The target is the SPBc2 prophage-derived glycosyltransferase SunS, from Bacillota.

Target sequence: MTTVSLCMIVKNEQDTLGRCLESVRGIADEIVVVDTGSTDGTKEIAARYTKNVHDFQWVDDFSAARNFAFSKAGMDCILWLDADDILLPEDRERFLKLKEELSPDVDAVMMKYNAGFDAKGNVTFSYYRERLVRRERHFHWREPVHEYIAVGGNIIQSEICVTHAKPAERQGARNLRIYEALLEKGRKLSPRGQYYYARELKEHERYGDAAREFALFLDSGLGWTEDNIAACGELADCFEQLGNEREELAALTRSFQYDTPRAEILCQLGYYFKKRGKLRLAAYWFEAALRSGKPRDTWGFVRHECYGYIPSLECAVCYDGLGDYAKAELYNELAASFRPDSPAVAYNRDYFARRKE

Starting minibinder: MSLAEWYKEKSKEFKKQIKKTVDKLAELLIELADSDDDDDDEETDEEIDKFFTKRKEAIKKYLKVEEKLKEVLKANSNIV

The two are predicted to dock like this:
């Protein structure tokens, strides 16, 4: 049976850490907690679960803290979690089976991270991360913010999900300040750093600056395919906010250079034409999203509602506006098959019933 | 020029062809967005679909070249 070290970095997580650690009871053979400057009860909570609680002086570099935590691990593989993450009971069962069956030739296991949820608890946003890695390979974390672990060798994908258990508060400007401090020191951002810097600018509504940085990232040609596609969608959002309609459309179509068209982008095209009253074209793009599949073996960001519910619902709206009421009703029922309890589906059913009188 | 360099240059050439196809699709969509005519129909859908077909064929050529480049680089590493 493969042994597992859980490695965590924490700061002021007294409300979440205990839940995280309870959720992995029976999975982790060793627990390493690195505290980067808590002023609350976080370290006392960690001490209930492990003697491996270490202090690390914060240096504006998440990868440095994570690499320090990894250096303390002694088991066959390292699992990493954030304090506000959990394994749900069914994922714990899957993990125990993985520990029994994992080949010693496997160097990393990708696990889905369920990061966004609707009001009913359905997953709406997810992506994959290298959650379990072979310790003896000495893989290293990179990037001071939006850090990732650079793995290689035999990488497999698992059905195990890590669940973000607390929605919560905005992180404020911390990440943006880290990037700006690096730039003030004359530091050149990596392609990944440039991409996430642009995302931070957009999140703070600096759309002109964000558009410039997304365009520079894309023009470099050095980005990961998933980041390039996402950047096209983000760039289009920036141009929408700036009122640059032609640039918005050009950014969306630019994404088609990289891989099979993505439903997230196709939905944006649908909305682009719908907003402009081009309902037949909008329907074309929403129907294209319905025909697309989730890309096989992609680990990037996935907005799940774009692969069924949203394009179905929007097709109902588009065909109603075109006067094809039979098709509109069929698409509304297709939307119901994805989200049976949708208030929008219910509203549309009532609308269609009244119109028939 | 080495075989690896030749495949790298072919890869760049096919990437440019993919970009040209995508740029032409963007031009078509801009024209459709700017048009006051909103009687888009099956002919418009078919025109858009033709660009996706052309794109798919261009990507197919690109992937063949990348596969050959990978084989050449692997063969060179085996010499060391």
């Amino acid at each position: 049976m493969t042994t597992v070290s859980l490695c965590m970095i924490v700061k002021n997580e007294q409300d979440t850490l205990g839940r995280c650690l309870e959720s992995v009871r029976g999975i982790a053979d060793e627990i390493v907690v690195v505290d980067t400057g808590s002023t609350d009860g976080t370290k006392e909570i960690a001490a209930r679960y492990t003697k491996n609680v270490h202090d690390f002086q914060w240096v504006d570099d998440f990868s440095a803290a994570r690499n320090f935590a990894f250096s303390k691990a002694g088991m066959d593989c390292i699992l990493w979690l954030d304090a506000d993450d959990i394994l749900l009971p069914e994922d714990r069962e899957r993990f125990l089976k993985l520990k029994e069956e994992l080949s010693p030739d496997v160097d990393a296991v990708m696990m889905k991270y369920n990061a966004g949820f609707d009001a009913k608890g359905n997953v709406t946003f997810s992506y994959y991360r290298e959650r379990l890695v072979r310790r003896e390979r000495h893989f290293h974390w990179r990037e001071p913010v939006h850090e990732y672990i650079a793995v290689g060798g035999n990488i497999i994908q698992s059905e195990i999900c890590v669940t973000h258990a607390k929605p919560a508060e905005r992180q404020g400007a911390r990440n943006l300040r880290i990037y700006e401090a690096l730039l003030e020191k004359g530091r050149k951002l990596s392609p990944r750093g440039q991409y996430y810097y642009a995302r931070e600018l957009k999140e703070h509504e600096r759309y002109g600056d964000a558009a410039r940085e997304f365009a520079l990232f894309l023009d470099s040609g050095l980005g990961w395919t998933e980041d390039n596609i996402a950047a096209c969608g983000e760039l289009a959002d920036c141009f929408e906010q700036l009122g640059n309609e032609r640039e918005e459309l050009a950014a969306l179509t630019r994404s088609f250079q990289y891989d099979t068209p993505r439903a997230e982008i196709l939905c944006q095209l649908g909305y682009y034409f719908k907003k402009r009253g081009k309902l037949r074209l909008a329907a074309y793009w929403f129907e294209a999203a319905l025909r697309s599949g989730k890309p096989r073996d992609t680990w990037g960001f996935v907005r799940h509602e774009c692969y069924g519910y949203i394009p179905s619902l929007e097709c109902a709206v588009c065909y109603d506006g075109l006067g094809d009421y039979a098709k509109a009703e069929l698409y509304n029922e297709l939307a119901a098959s994805f989200r049976p309890d949708s208030p929008a589906v219910a509203y549309n059913r009532d609308y269609f019933a009244r119109r028939k009188e | 020029m080495s075989l690896a360099e030749w495949y790298k240059e072919k890869s760049k050439e096919f990437k440019k062809q993919i970009k040209k196809t995508v740029d032409k699709l963007a031009e078509l969509l801009i024209e459709l967005a700017d048009s006051d005519d909103d009687d888009d129909d099956e002919e418009t859908d078919e025109e858009i679909d033709k660009f996706f077909t052309k794109r798919k064929e261009a990507i197919k050529k690109y992937l063949k070249v990348e596969e050959k480049l990978k084989e050449v680089l692997k063969a060179n590493s085996n010499i060391v």

All structures and binding outcomes here were computed, and none was measured.

The first step changed the binder's I30→L, and predicted binding was unchanged. In the first helix, both isomers lay against the target's R246 and L249, so this spot seemed indifferent to where the side chain branched. The starting design remained the parent, the running best against which each step was compared.

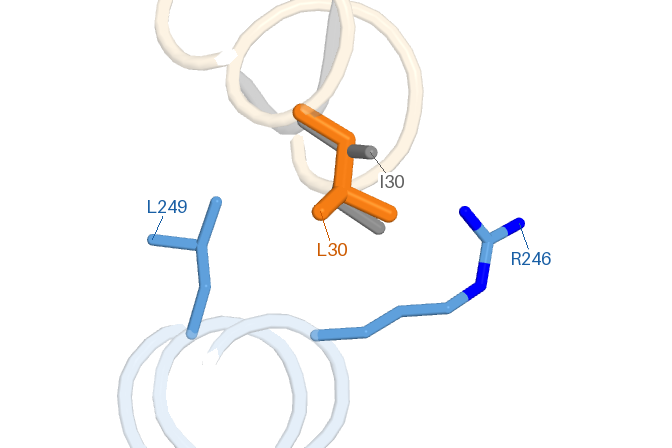
The binder's I30→L beside target R246 and L249, with the old side chain gray, the new one orange and target residues blue. These views use one predicted model apiece and draw its polar contacts as dashes; the discussion ignores those that don't recur across predictions.

A26→S, one turn earlier in that helix, also left predicted binding where it was. Alanine had rested against the target's T253, and serine kept that contact while adding a hydrogen bond to it. A hydroxyl gives up water to make such a bond, which may explain the lack of a net gain. The change was not kept.

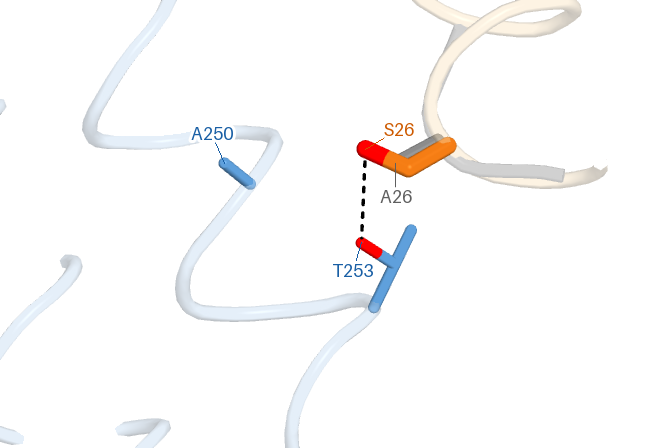
The binder's A26→S with target A250 and T253.

Step three combined L32→W, D34→Y and D49→W, and the variant was predicted to bind more weakly. At the end of the first helix, W32 still touched the target's L281 but lost leucine's backbone hydrogen bond to K278. Y34 leaned on the target's R246, which the aspartate had only grazed, and hydrogen-bonded to E245. In the second helix, W49 gave up the hydrogen bond to the target's Y284 and found no lasting partner. The two lost bonds may have outweighed the new one, though no single change could be blamed.

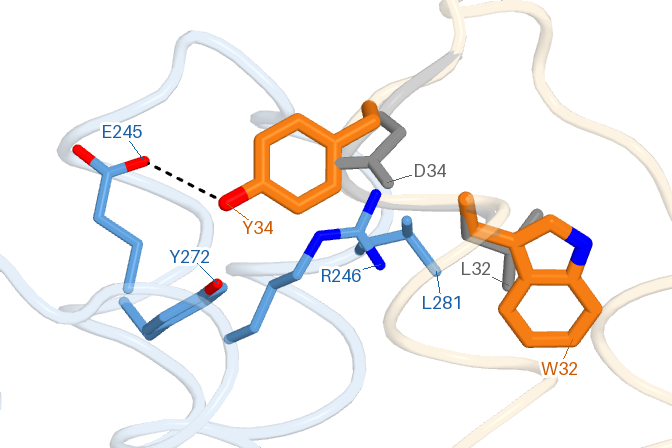
The binder's L32→W and D34→Y with target E245, R246, Y272 and L281.

With A26→S, A33→L and F52→A together, predicted binding was greatly reduced. The binder could not be placed reliably, leaving only the parent's contacts to reason from. A33 had sat at the edge of contact with the target's L249, Y272, F273 and K278, where leucine might not fit. F52, in the second helix, had covered the target's F256, P261 and W285, a hydrophobic patch that alanine would leave largely bare. Since serine 26 had been harmless alone, suspicion fell on the other two.

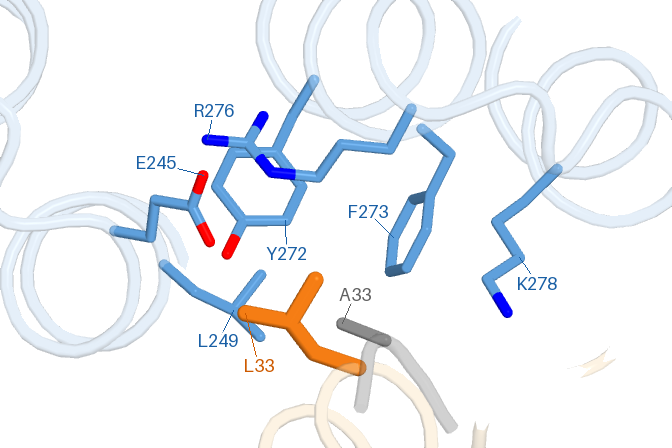
The binder's A33→L among target E245, L249, Y272, F273, R276 and K278.

Next came A33→G, D49→L and F52→L, and this variant was predicted to bind far more weakly. Again there was no trustworthy model of the complex. Glycine could have loosened the end of the first helix, L49 could not hydrogen-bond through its side chain to the target's Y284, and L52 offered less surface than phenylalanine. These possibilities could not be separated, and the parent stayed.

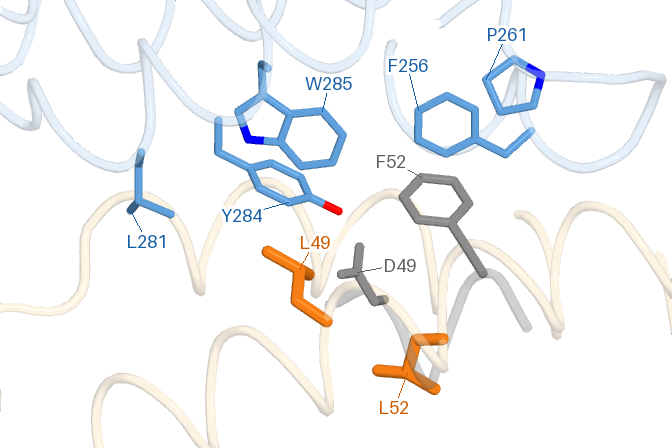
The binder's F52→L and D49→L, laid onto the parent's pose, with target F256, P261, L281, Y284 and W285.

D37→Q, in the loop between the helices, made no difference to predicted binding. Both residues formed a backbone hydrogen bond to the target's K278, an interaction that apparently did not need the negative charge. The change was left behind.

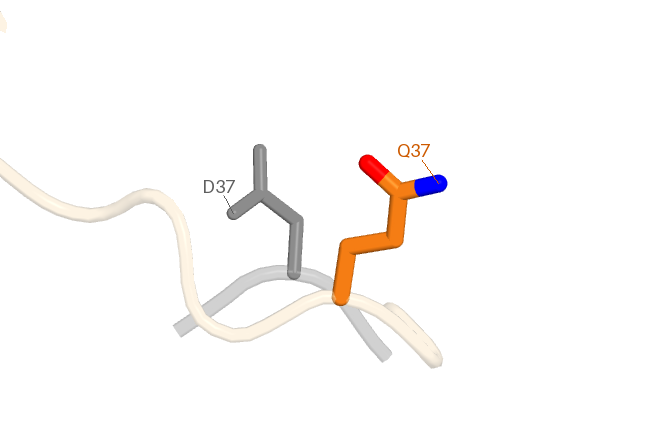
The binder's D37→Q, with no target residue near enough to be drawn.

Step seven introduced L29→W, D40→Y and D45→F, and predicted binding fell sharply. W29 kept leucine's contacts with the target's L249, F273 and W285, reached F256 as well, and hydrogen-bonded to T253. However, Y40 in the loop held only the target's L281, losing R280, while F45 in the second helix replaced a salt bridge to R280 with simple packing. The binder also lost D37's bond to K278 and I48's contact with W285. Removing two acids beside an arginine was a plausible cause, as was crowding by the three rings.

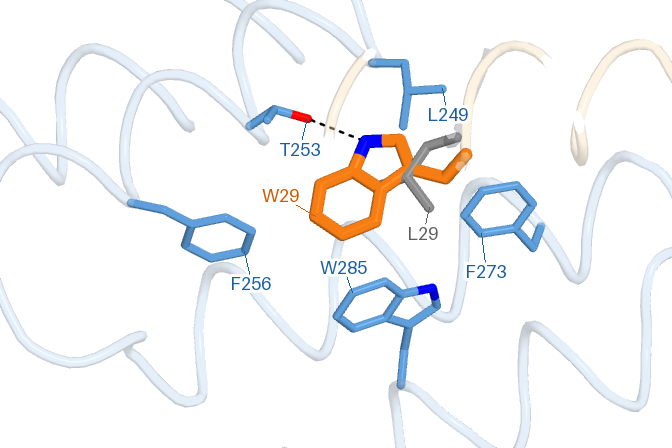
The binder's L29→W with target L249, T253, F256, F273 and W285.

The single change R55→Y, in the second helix, improved predicted binding. Like arginine, tyrosine hydrogen-bonded to the backbone of the target's F256 and D259 and lay against F256 and P261. The binder's I59 gained contact with D259, while D37 lost its bond to K278. The contacts alone hardly explained the gain, but a rigid, neutral ring may suit a phenylalanine and proline surface better than a flexible, charged chain. This variant became the parent.

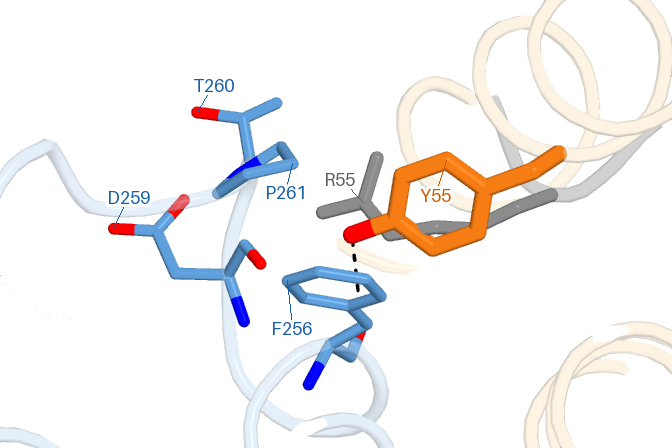
The binder's R55→Y with target F256, D259, T260 and P261.

On that parent, I30→L, D36→G and F52→L left predicted binding unchanged. L30 again matched isoleucine's contacts, and G36 gave up only a glancing touch with the target's K278. F52 had been contacting the target's F256 and W285, whereas L52 sat against Y284 and W285. Leucine was therefore acceptable here, at least alongside Y55, and was unlikely to be the whole explanation for step five. None of the three was retained.

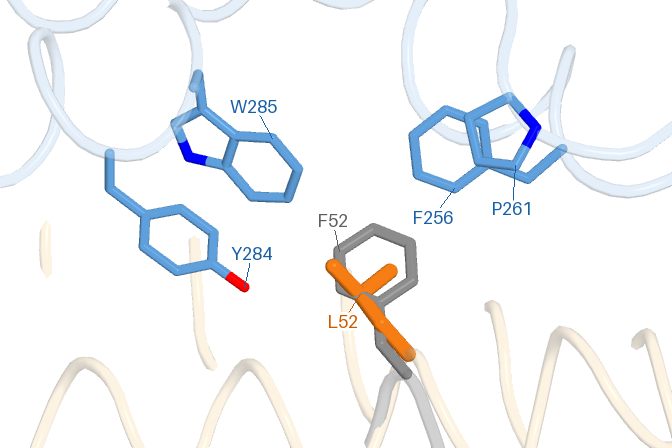
The binder's F52→L with target F256, P261, Y284 and W285.

Step ten made I18→V, A26→T and F52→L, and the result was predicted to bind more tightly. V18, in the first helix, preserved the contact with the target's Q257, and L52 again traded F256 for Y284. T26 hydrogen-bonded to the target's T253, as serine had, and also touched A250, perhaps through its extra methyl group. Elsewhere, the binder's A33 gained a backbone hydrogen bond to R276, D34 a salt bridge with R276, and D41 a backbone hydrogen bond to R280. Threonine was an appealing explanation, but it was never tested alone. All three changes went into the new parent.

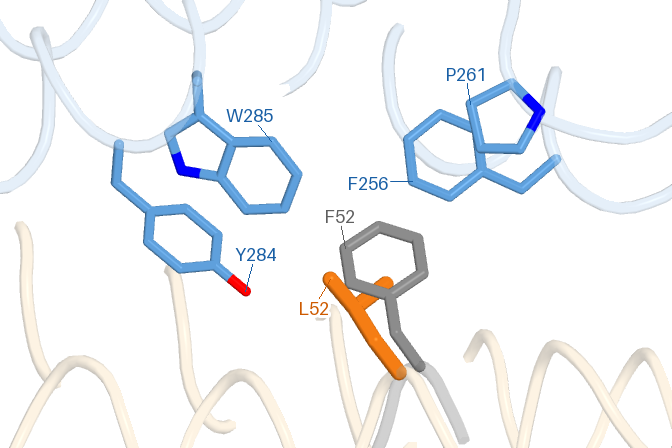
The binder's F52→L, made alongside I18→V and A26→T, with target F256, P261, Y284 and W285.

Predicted binding held steady after S35→A, E43→A and D49→N. A35 kept the loop's backbone bond to the target's K278, and position 43 had no stable contact either way. N49 both touched and hydrogen-bonded to the target's Y284, as aspartate had, suggesting that a polar group sufficed without the charge. The newly gained bonds from A33, D34 and D41 disappeared at no evident cost, so they were probably not essential. The parent stood.

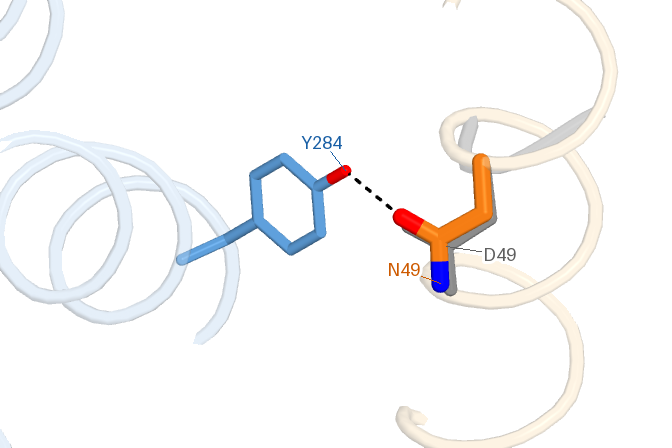
The binder's D49→N beside target Y284.

A large reduction in predicted binding followed V22→S, S35→W and Y62→L. V22, in the first helix, had nestled against the target's T253, F256 and Q257, but serine made only a hydrogen bond to the T253 backbone. W35 kept the backbone bond to K278, and L62 brushed Q257 just as tyrosine had. The binder's Y55 picked up T260, and D41 lost its bond to R280. The lost valine packing was the likeliest cause, though it was not isolated.

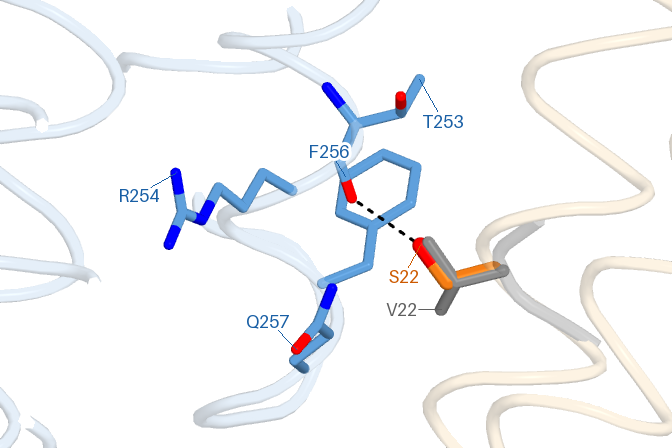
The binder's V22→S with target T253, R254, F256 and Q257.

With V22→A, L32→M and D45→S, predicted binding was reduced. A22 scarcely reached the target's F256, while M32 reproduced leucine's contacts. S45 stayed against the target's Y284 but lost the salt bridge to R280, and D41's bond to that arginine went too. New contacts from the binder's T26 to T253 and T44 to L281 did not compensate. Shrinking position 22 and neutralizing position 45 had each now appeared in two weaker variants, so both remained suspects.

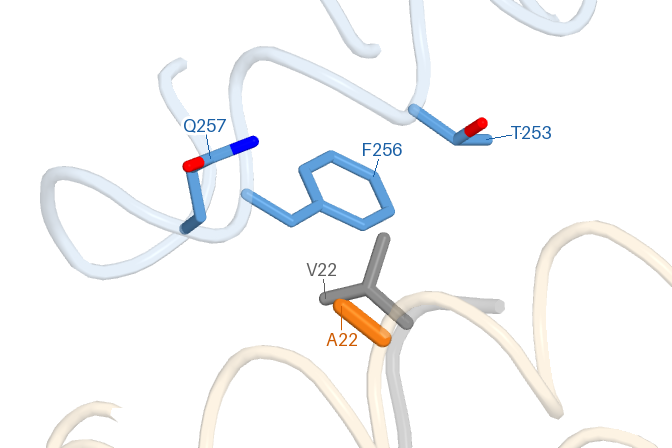
The binder's V22→A with target T253, F256 and Q257.

The combination L29→A, D40→E and L52→F was predicted to bind about as well as the parent. A29 kept only the target's L249, losing F273 and W285. E40 lay along the target's K278, R280 and L281 but lacked aspartate's hydrogen bonds to the backbone of L279, R280 and L281. The binder's D41 also lost its bond to R280. Meanwhile, F52 added F256 and P261 to leucine's contacts, and the binder's D38 formed a salt bridge with K278. Gains may have offset losses, and the changes were not kept.

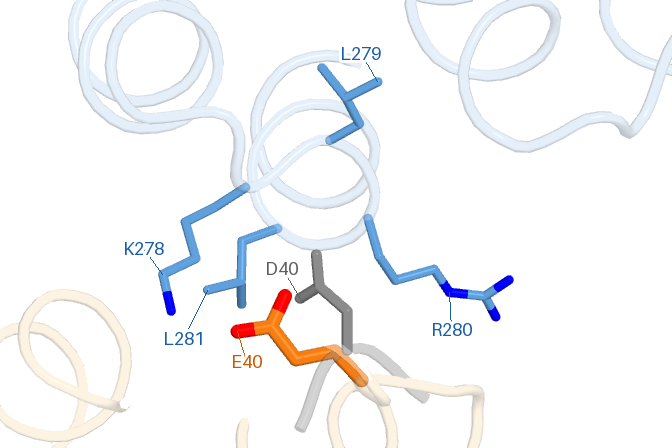
The binder's D40→E with target K278, L279, R280 and L281.

The best design was the one from step ten, carrying I18→V, A26→T, F52→L and R55→Y. It was predicted to bind far more tightly than the start, with a confidently modelled interface.

Final sequence: MSLAEWYKEKSKEFKKQVKKTVDKLTELLIELADSDDDDDDEETDEEIDKFLTKYKEAIKKYLKVEEKLKEVLKANSNIV

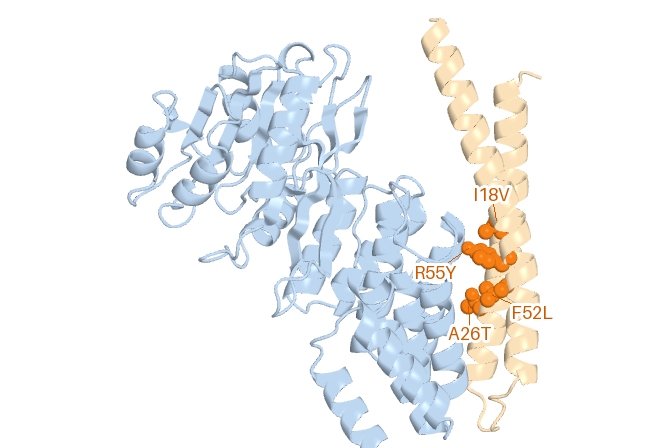
The final complex, with the target pale blue, the binder pale orange and side chains that differ from the start as orange spheres.

For this target, the predictions favor two helices covering the surface around its L249, F256, Y284 and W285. On the binder's first helix, they favor valine at 22 against F256, a small residue such as threonine at 26 beside T253, and aliphatic side chains at 29, 30 and 32. On the second, they favor leucine or phenylalanine at 52 against W285 and, on the cleanest evidence, tyrosine at 55 against F256 and P261. Around the edge, they favor acids at binder positions 40 and 45 near the target's R280, aspartate or asparagine at 49 for Y284, and backbone bonds to K278, with some freedom in the loop's side chains.

The warnings all come from combined changes, so they are less certain. The predictions argue against shrinking V22, replacing A33 with leucine or glycine, cutting 52 down to alanine, putting large rings at 29 or 32, and removing the acids at 40 and 45 or the polar group at 49.